The binder covers a surface of TsaE, a tRNA threonylcarbamoyladenosine biosynthesis protein from Pseudomonadota, that is built mostly from loops and mixes aromatic rings with charged side chains. It is a 93-residue minibinder that meets this surface with its second and third helices.

Target sequence: MTKQVIFNNQTETEDFAKALALKLKPGNVIRLLGPLGSGKSVIARTIIKALGTKEKHIPSPTYTLVQAYDDTTTPIAHMDLYRLDDADEIFDLDIEYYLENGILLVEWPQIADIHLPKNCITIEFEPSTEDSDIRKATVSGIEI

Starting binder: SEDIEKIQEELEALEAKFEAELEQAPEKHRKELEKFLKDIKNMKEYVEDFVEKIEGMPEEEREQEEKDIVAQMREDIDYIRKDFDEDLKEIAQ

Co-folded model of the target and the binder:
Amino acid sequence: MTKQVIFNNQTETEDFAKALALKLKPGNVIRLLGPLGSGKSVIARTIIKALGTKEKHIPSPTYTLVQAYDDTTTPIAHMDLYRLDDADEIFDLDIEYYLENGILLVEWPQIADIHLPKNCITIEFEPSTEDSDIRKATVSGIEI
Amino acid sequence: SEDIEKIQEELEALEAKFEAELEQAPEKHRKELEKFLKDIKNMKEYVEDFVEKIEGMPEEEREQEEKDIVAQMREDIDYIRKDFDEDLKEIAQ
Repeated sequence: MTKQVIFNNQTETEDFAKALALKLKPGNVIRLLGPLGSGKSVIARTIIKALGTKEKHIPSPTYTLVQAYDDTTTPIAHMDLYRLDDADEIFDLDIEYYLENGILLVEWPQIADIHLPKNCITIEFEPSTEDSDIRKATVSGIEI
Repeated sequence: SEDIEKIQEELEALEAKFEAELEQAPEKHRKELEKFLKDIKNMKEYVEDFVEKIEGMPEEEREQEEKDIVAQMREDIDYIRKDFDEDLKEIAQ
């Protein structure tokens, strides 16, 4: 149900994300939680690349709220909700389309949790030391 | 704040660097490299809007908001710089 995972380096984080990507189906939502530098972006970027985007550069969605990828095997929206002021703003990001037909990768999901499915996949990173490559996360909502 | 000004200066420098590299890039790689430039421009626009947004905030809230965005932008700038350099190496092969 809920499992703890240890990533000894970025490659292990990427390998986990690739394995996760193979199990994703339309309608899946991944909630990415944890402090800055924890591994959330590595997970998200790896999934997007693993699902087949032609994009070489995967920008952070922090500055645009959402980055959408329609050239992947399954449509993906990568969202960062840290700066949202209101939960209902998520509907301006076409969330309903991705809930039916695609995959949502949501960083800082808390403000909009009331609009997300109850069966989300959740990856929550623990705080890490500044000079350590080790990252620890709690994973729920999927068997991997 | 001084940290925000440093971020803005760094974004200006990266924009200039990427524009120069784009000018020299083969046509078949231009669209790929333009996406890095667009990412920088989005960050510049965001920080300009951010400065306006926090103008009316209590100083205590302003300081925390600035601290958070500076940390986020520092990480993203490091990623963009590394990713751009790696892409240039692949293009040169």

All structures and outcomes described here come from computed models of the interface, with nothing measured. Each round modifies the incumbent, the best design so far.

Round 1 puts phenylalanine in place of both Tyr46 (helix 2) and Tyr79 (helix 3). The variant's predicted affinity for the target decreases. Phe46 still lies against target Tyr63 and Arg83 and adds Thr62, whereas Phe79 keeps target Arg45 but loses His57. Binder Asp68 also loses its hydrogen bond to target Tyr82. Either loss may matter, and the starting design stays.

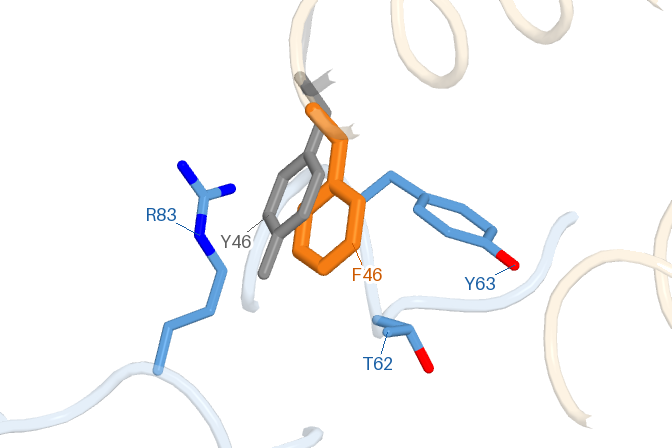
Phenylalanine in place of binder Tyr46 near target Thr62, Tyr63 and Arg83, with the old side chain gray, the new one orange and target residues blue. The close-ups each come from a single predicted structure, whose polar contacts are dashed; the discussion ignores those that don't recur across predictions.

Round 2 puts leucine in place of Lys53 (helix 2), with phenylalanine for Glu75 and tyrosine for Asp83 (helix 3). In this variant, the modelled interaction is weakened. The replacements respectively remove a salt bridge to target Asp85, a hydrogen bond to the target Gly37 backbone and another to target His57. The new rings find packing partners, but apparently do not repay the lost polar contacts.

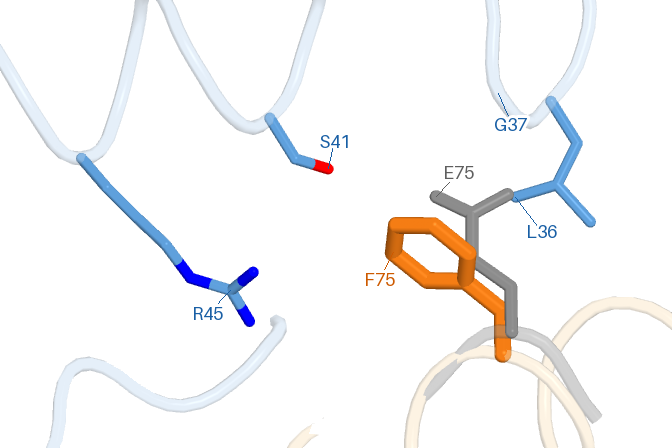
Phenylalanine in place of binder Glu75, with target Leu36, Gly37, Ser41 and Arg45.

In round 3, valine in place of Lys35 (helix 2) with phenylalanine in place of Asp87 (helix 3) is predicted to be favorable for binding. Position 35 trades a salt bridge with target Glu55 for packing against His57, which binder Asp83 now also leans on. Position 87 only grazes target Lys56, as before. Closer enclosure of the histidine ring may explain the gain, and both replacements are carried forward.

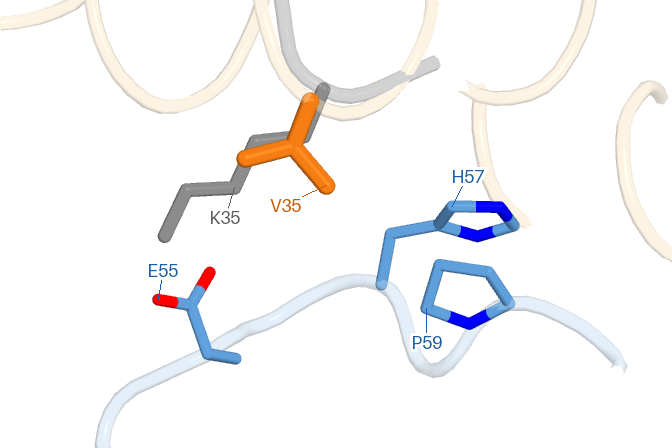
Valine in place of binder Lys35, with target Glu55, His57 and Pro59.

Round 4 puts histidine in place of both Lys31 and Glu32, and aspartate in place of Asn42, all on helix 2. Applied to the incumbent, the set favors predicted binding. His31 hydrogen-bonds to target Glu55, where lysine had no stable partner. His32 gives up hydrogen bonds to the target backbone but stays against Lys56, and it removes a negative charge near Glu55, plausibly easing repulsion. Position 42 remains against target Thr64. All three are kept, their individual shares unresolved.

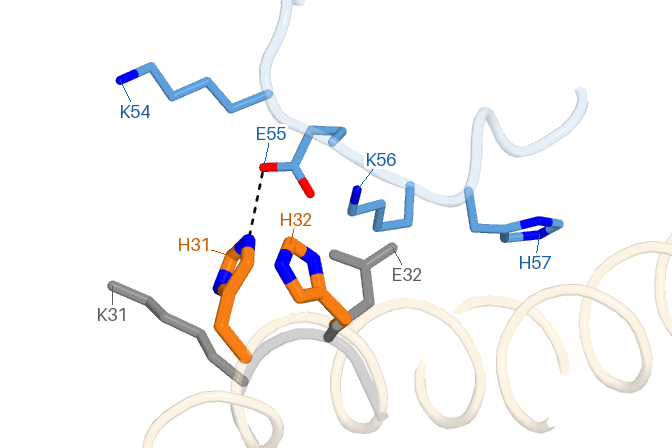
Histidines in place of binder Lys31 and Glu32, with target Lys54, Glu55, Lys56 and His57.

Round 5 puts tyrosine in place of Val35 and glutamate in place of Tyr46, both on helix 2. The variant's computed affinity decreases sharply. In the incumbent, Val35 rests on target His57 and Pro59, and Tyr46 on target Tyr63 and Arg83. The variant cannot be placed reliably on the target, so crowding at position 35 and lost aromatic packing at 46 are only conjectures.

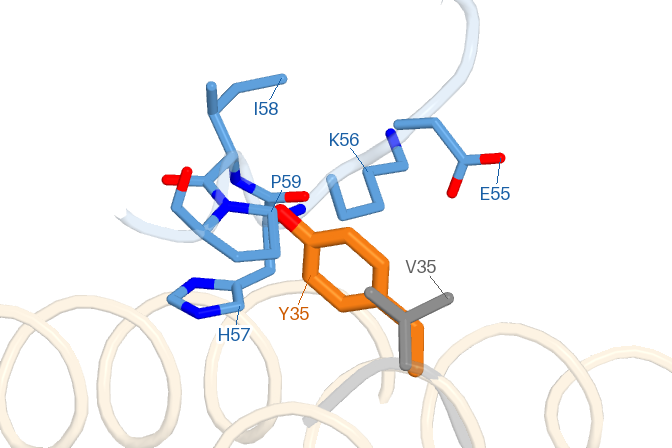
Tyrosine in place of binder Val35, laid onto the incumbent's pose beside target Glu55 through Pro59.

Round 6 puts valine in place of Ala71 and leucine in place of Phe87, both on helix 3. Here the predicted interaction is weakened. Val71 settles against target Leu36, but binder Glu75 loses that contact. Phe87 lies against target Lys56 in the incumbent, whereas leucine scarcely reaches it, suggesting that a broad ring supports the lysine chain better.

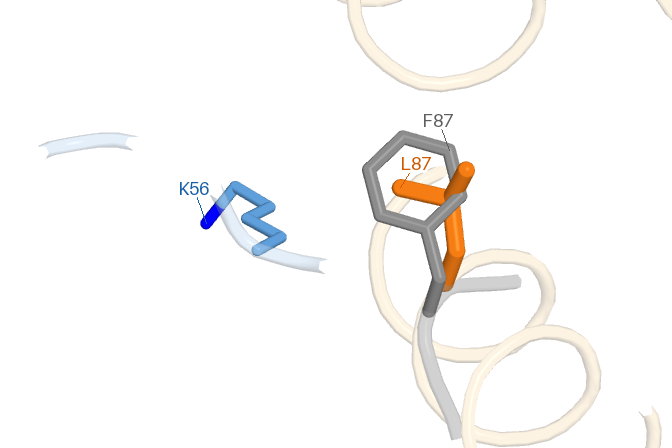
Leucine in place of binder Phe87, with target Lys56.

In round 7, aspartate in place of Tyr46 (helix 2) with histidine in place of Gln72 (helix 3) is predicted to be strongly unfavorable for binding. Asp46 forms a salt bridge with target Arg83, and His72 turns light contacts into packing and a hydrogen bond to target Thr62. However, binder Val35, Asp42 and Met43 lose target Pro59, Thr64 and Tyr63, respectively. The new polar contacts seem to come at the cost of how helix 2 sits.

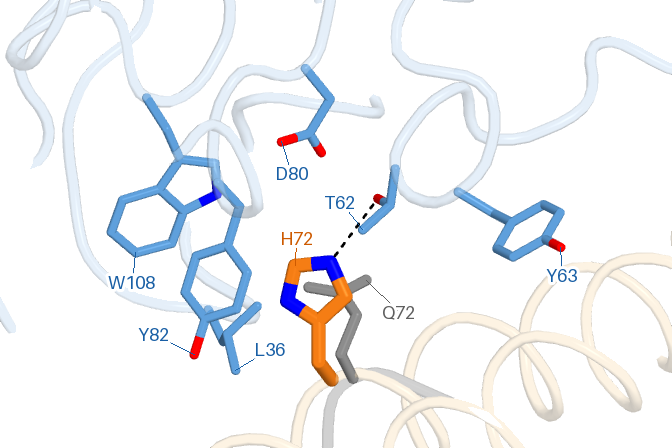
Histidine in place of binder Gln72, with target residues including Leu36, Thr62, Tyr63 and Tyr82.

Round 8 puts tyrosine in place of Phe36 (helix 2) and aspartate in place of Glu90 (helix 3). Applied to the incumbent, the pair is binding-neutral in the prediction. Either ring at position 36 meets target His57, while the shorter acid loses the salt bridge to target Lys56. That bridge may be worth little, or its loss may be offset. Neither replacement is adopted.

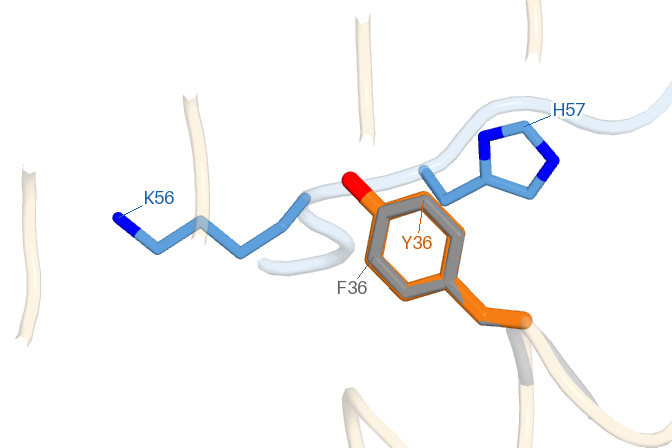
Tyrosine in place of binder Phe36, with target Lys56 and His57.

Round 9 puts phenylalanine in place of Tyr46 (helix 2) and glutamate in place of Asp68 (helix 3). The variant's predicted affinity increases. Phe46 loses a hydrogen bond to target Arg83 but still packs against it and Tyr63. Glu68 keeps the hydrogen bond to target Tyr82, perhaps reaching it more comfortably, although the contacts do not clearly explain the gain. Both are carried forward. Set beside round 1, this shows how differently Phe46 can fare in different company.

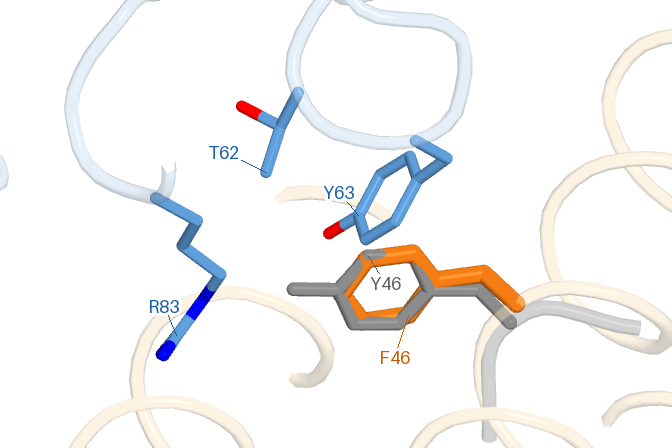
Phenylalanine in place of binder Tyr46, with target Thr62, Tyr63 and Arg83.

Round 10 puts valine in place of Glu15 (helix 1) and leucine in place of Ile80 (helix 3). In this variant, the computed interaction is weakened. Position 15 has no lasting target contact in either form, and Leu80 packs against target His57, which isoleucine only brushes. These contacts leave the decline unexplained.

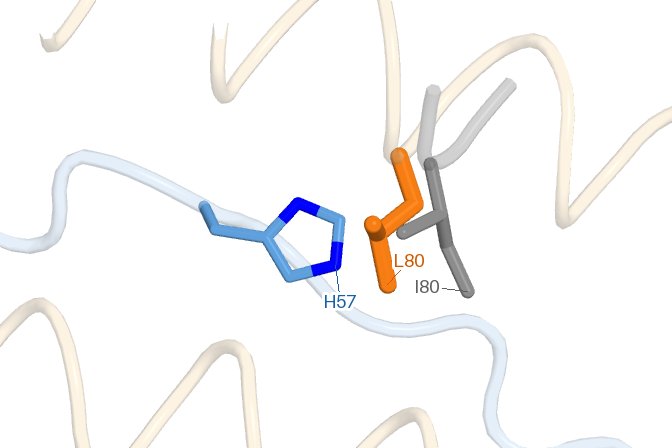
Leucine in place of binder Ile80, with target His57.

In round 11, alanine in place of Val35 (helix 2) with phenylalanine in place of Tyr79 (helix 3) is expected to be unfavorable for binding. The small alanine hardly reaches target His57, and Phe79 exchanges that residue for target Ser41 while keeping Arg45. Phe79 also lets go of the histidine in round 1, so the tyrosine hydroxyl may help hold this contact.

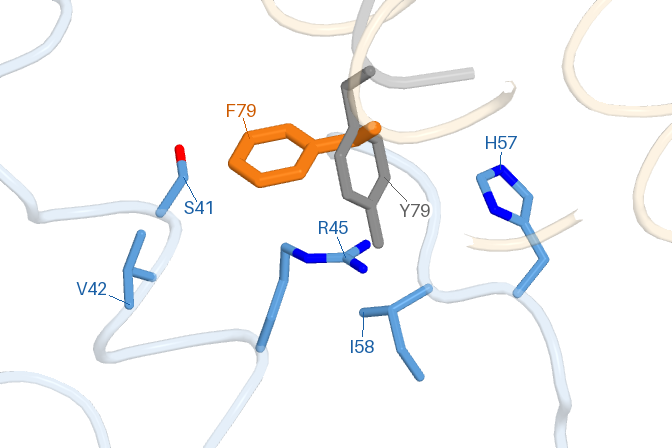
Phenylalanine in place of binder Tyr79, with target residues including Ser41, Arg45 and His57.

Round 12 puts alanine in place of Ile69 and leucine in place of Ile80, both on helix 3. Applied to the incumbent, the pair disfavors modelled binding. Ala69 loses a glancing contact with target Tyr63, and Leu80 again moves onto target His57. The shared result with round 10 casts suspicion on Leu80, though neither round isolates it.

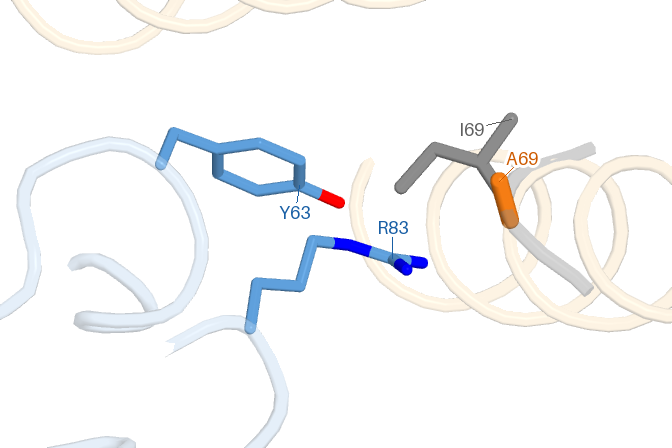
Alanine in place of binder Ile69, with target Tyr63 and Arg83.

Round 13 puts asparagine in place of Asp39 (helix 2) and glycine in place of Asp76 (helix 3). The variant's predicted affinity decreases greatly. Asn39 preserves the contacts with target His57 and Pro59, whereas Gly76 forfeits the hydrogen bond and most of the packing with target Tyr63. That loss, with glycine's tendency to loosen helices, is the likelier cause, although the charge at position 39 may also count.

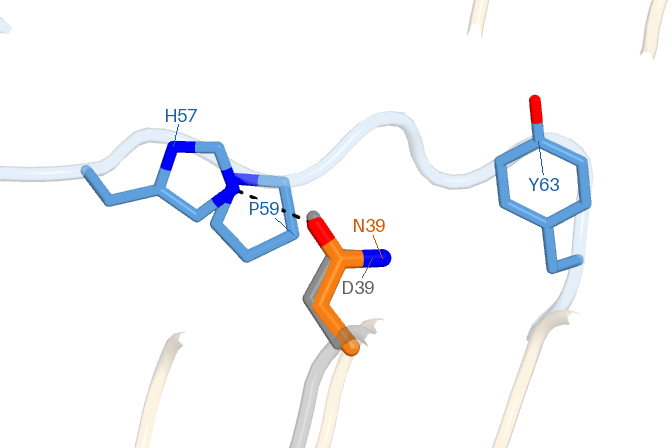
Asparagine in place of binder Asp39, with target His57, Pro59 and Tyr63.

Round 14 puts glutamate in place of His32 (helix 2) and lysine in place of Asp76 (helix 3). In this variant, the modelled interaction is much weakened. Glu32 brings back a negative charge beside target Glu55, and the long lysine bonds to target Ser60 and Thr62 instead of Tyr63. Binder Met43 also leaves that tyrosine, and binder Glu65 loses its salt bridge to target Arg83, suggesting a wider disturbance.

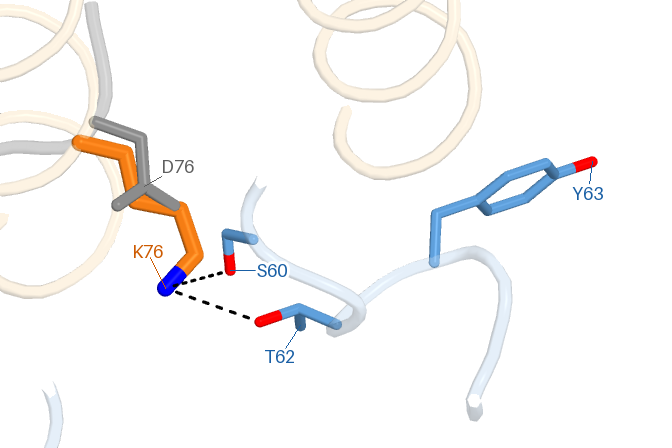
Lysine in place of binder Asp76, with target Ser60, Thr62 and Tyr63.

In round 15, arginine in place of both Phe46 (helix 2) and Glu68 (helix 3) is computed to be strongly unfavorable for binding. Both positions keep their partners, but Arg46 sets a positive charge next to target Arg83, whose salt bridge with binder Glu65 disappears. Repulsion probably outweighs the retained packing.

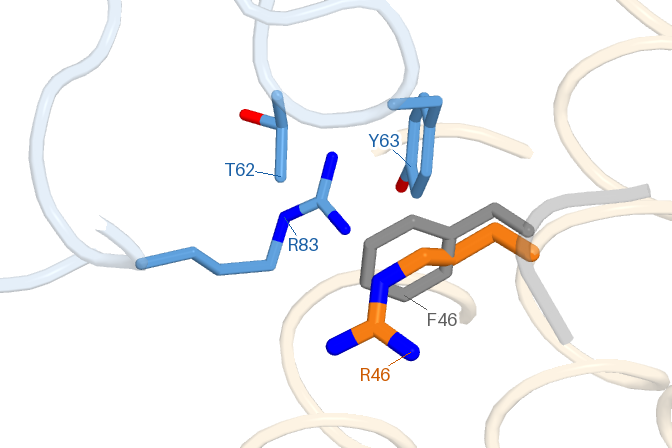
Arginine in place of binder Phe46, with target Thr62, Tyr63 and Arg83.

Round 16 puts leucine in place of Phe50 (helix 2), with aspartate for Glu68 and alanine for Ile69 (helix 3). Applied to the incumbent, the set disfavors predicted binding. Asp68 no longer hydrogen-bonds to target Tyr82, and positions 50 and 69 lose their faint contacts around target Arg83. The smaller side chains appear to leave this patch less well covered.

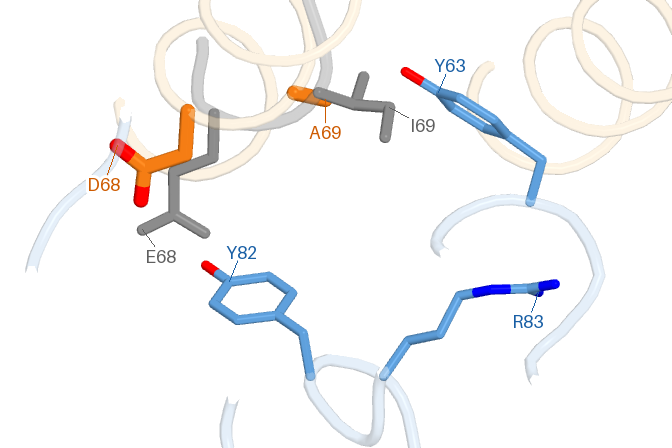
Aspartate in place of binder Glu68 and alanine in place of Ile69, with target Tyr63, Tyr82 and Arg83.

The best design is the one from round 9, carrying His31, His32, Val35, Asp42, Phe46, Glu68 and Phe87. Its predicted binding is far better than that of the starting design, and its interface is modelled with confidence.

Final binder: SEDIEKIQEELEALEAKFEAELEQAPEKHRHHLEVFLKDIKDMKEFVEDFVEKIEGMPEEEREQEEKEIVAQMREDIDYIRKDFDEFLKEIAQ

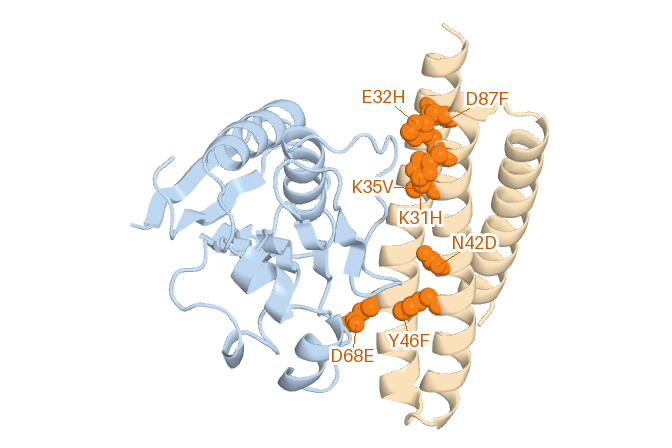
The final complex, with the target pale blue, the binder pale orange and side chains that differ from the start as orange spheres.

The predictions favor a binder that surrounds two target rings, His57 and Tyr63, although grouped replacements make each positional preference an inference. Target His57 is best served by compact, nonpolar Val35, an aromatic residue at 36, tyrosine at 79 and hydrogen bonds from Asp39 and Asp83. Target Tyr63 is best served by a short hydrogen-bonding acid at 76, with packing from Met43, Met73 and an uncharged aromatic ring at 46. Around them, the models favor histidines at 31 and 32 and phenylalanine at 87 facing target Glu55 and Lys56, and glutamates at 68 and 65 facing target Tyr82 and Arg83. They disfavor like charges beside target Glu55 or Arg83, charged residues at binder position 46, glycine or lysine at 76, possibly leucine at 80, and new contacts gained at the expense of those that hold the two rings.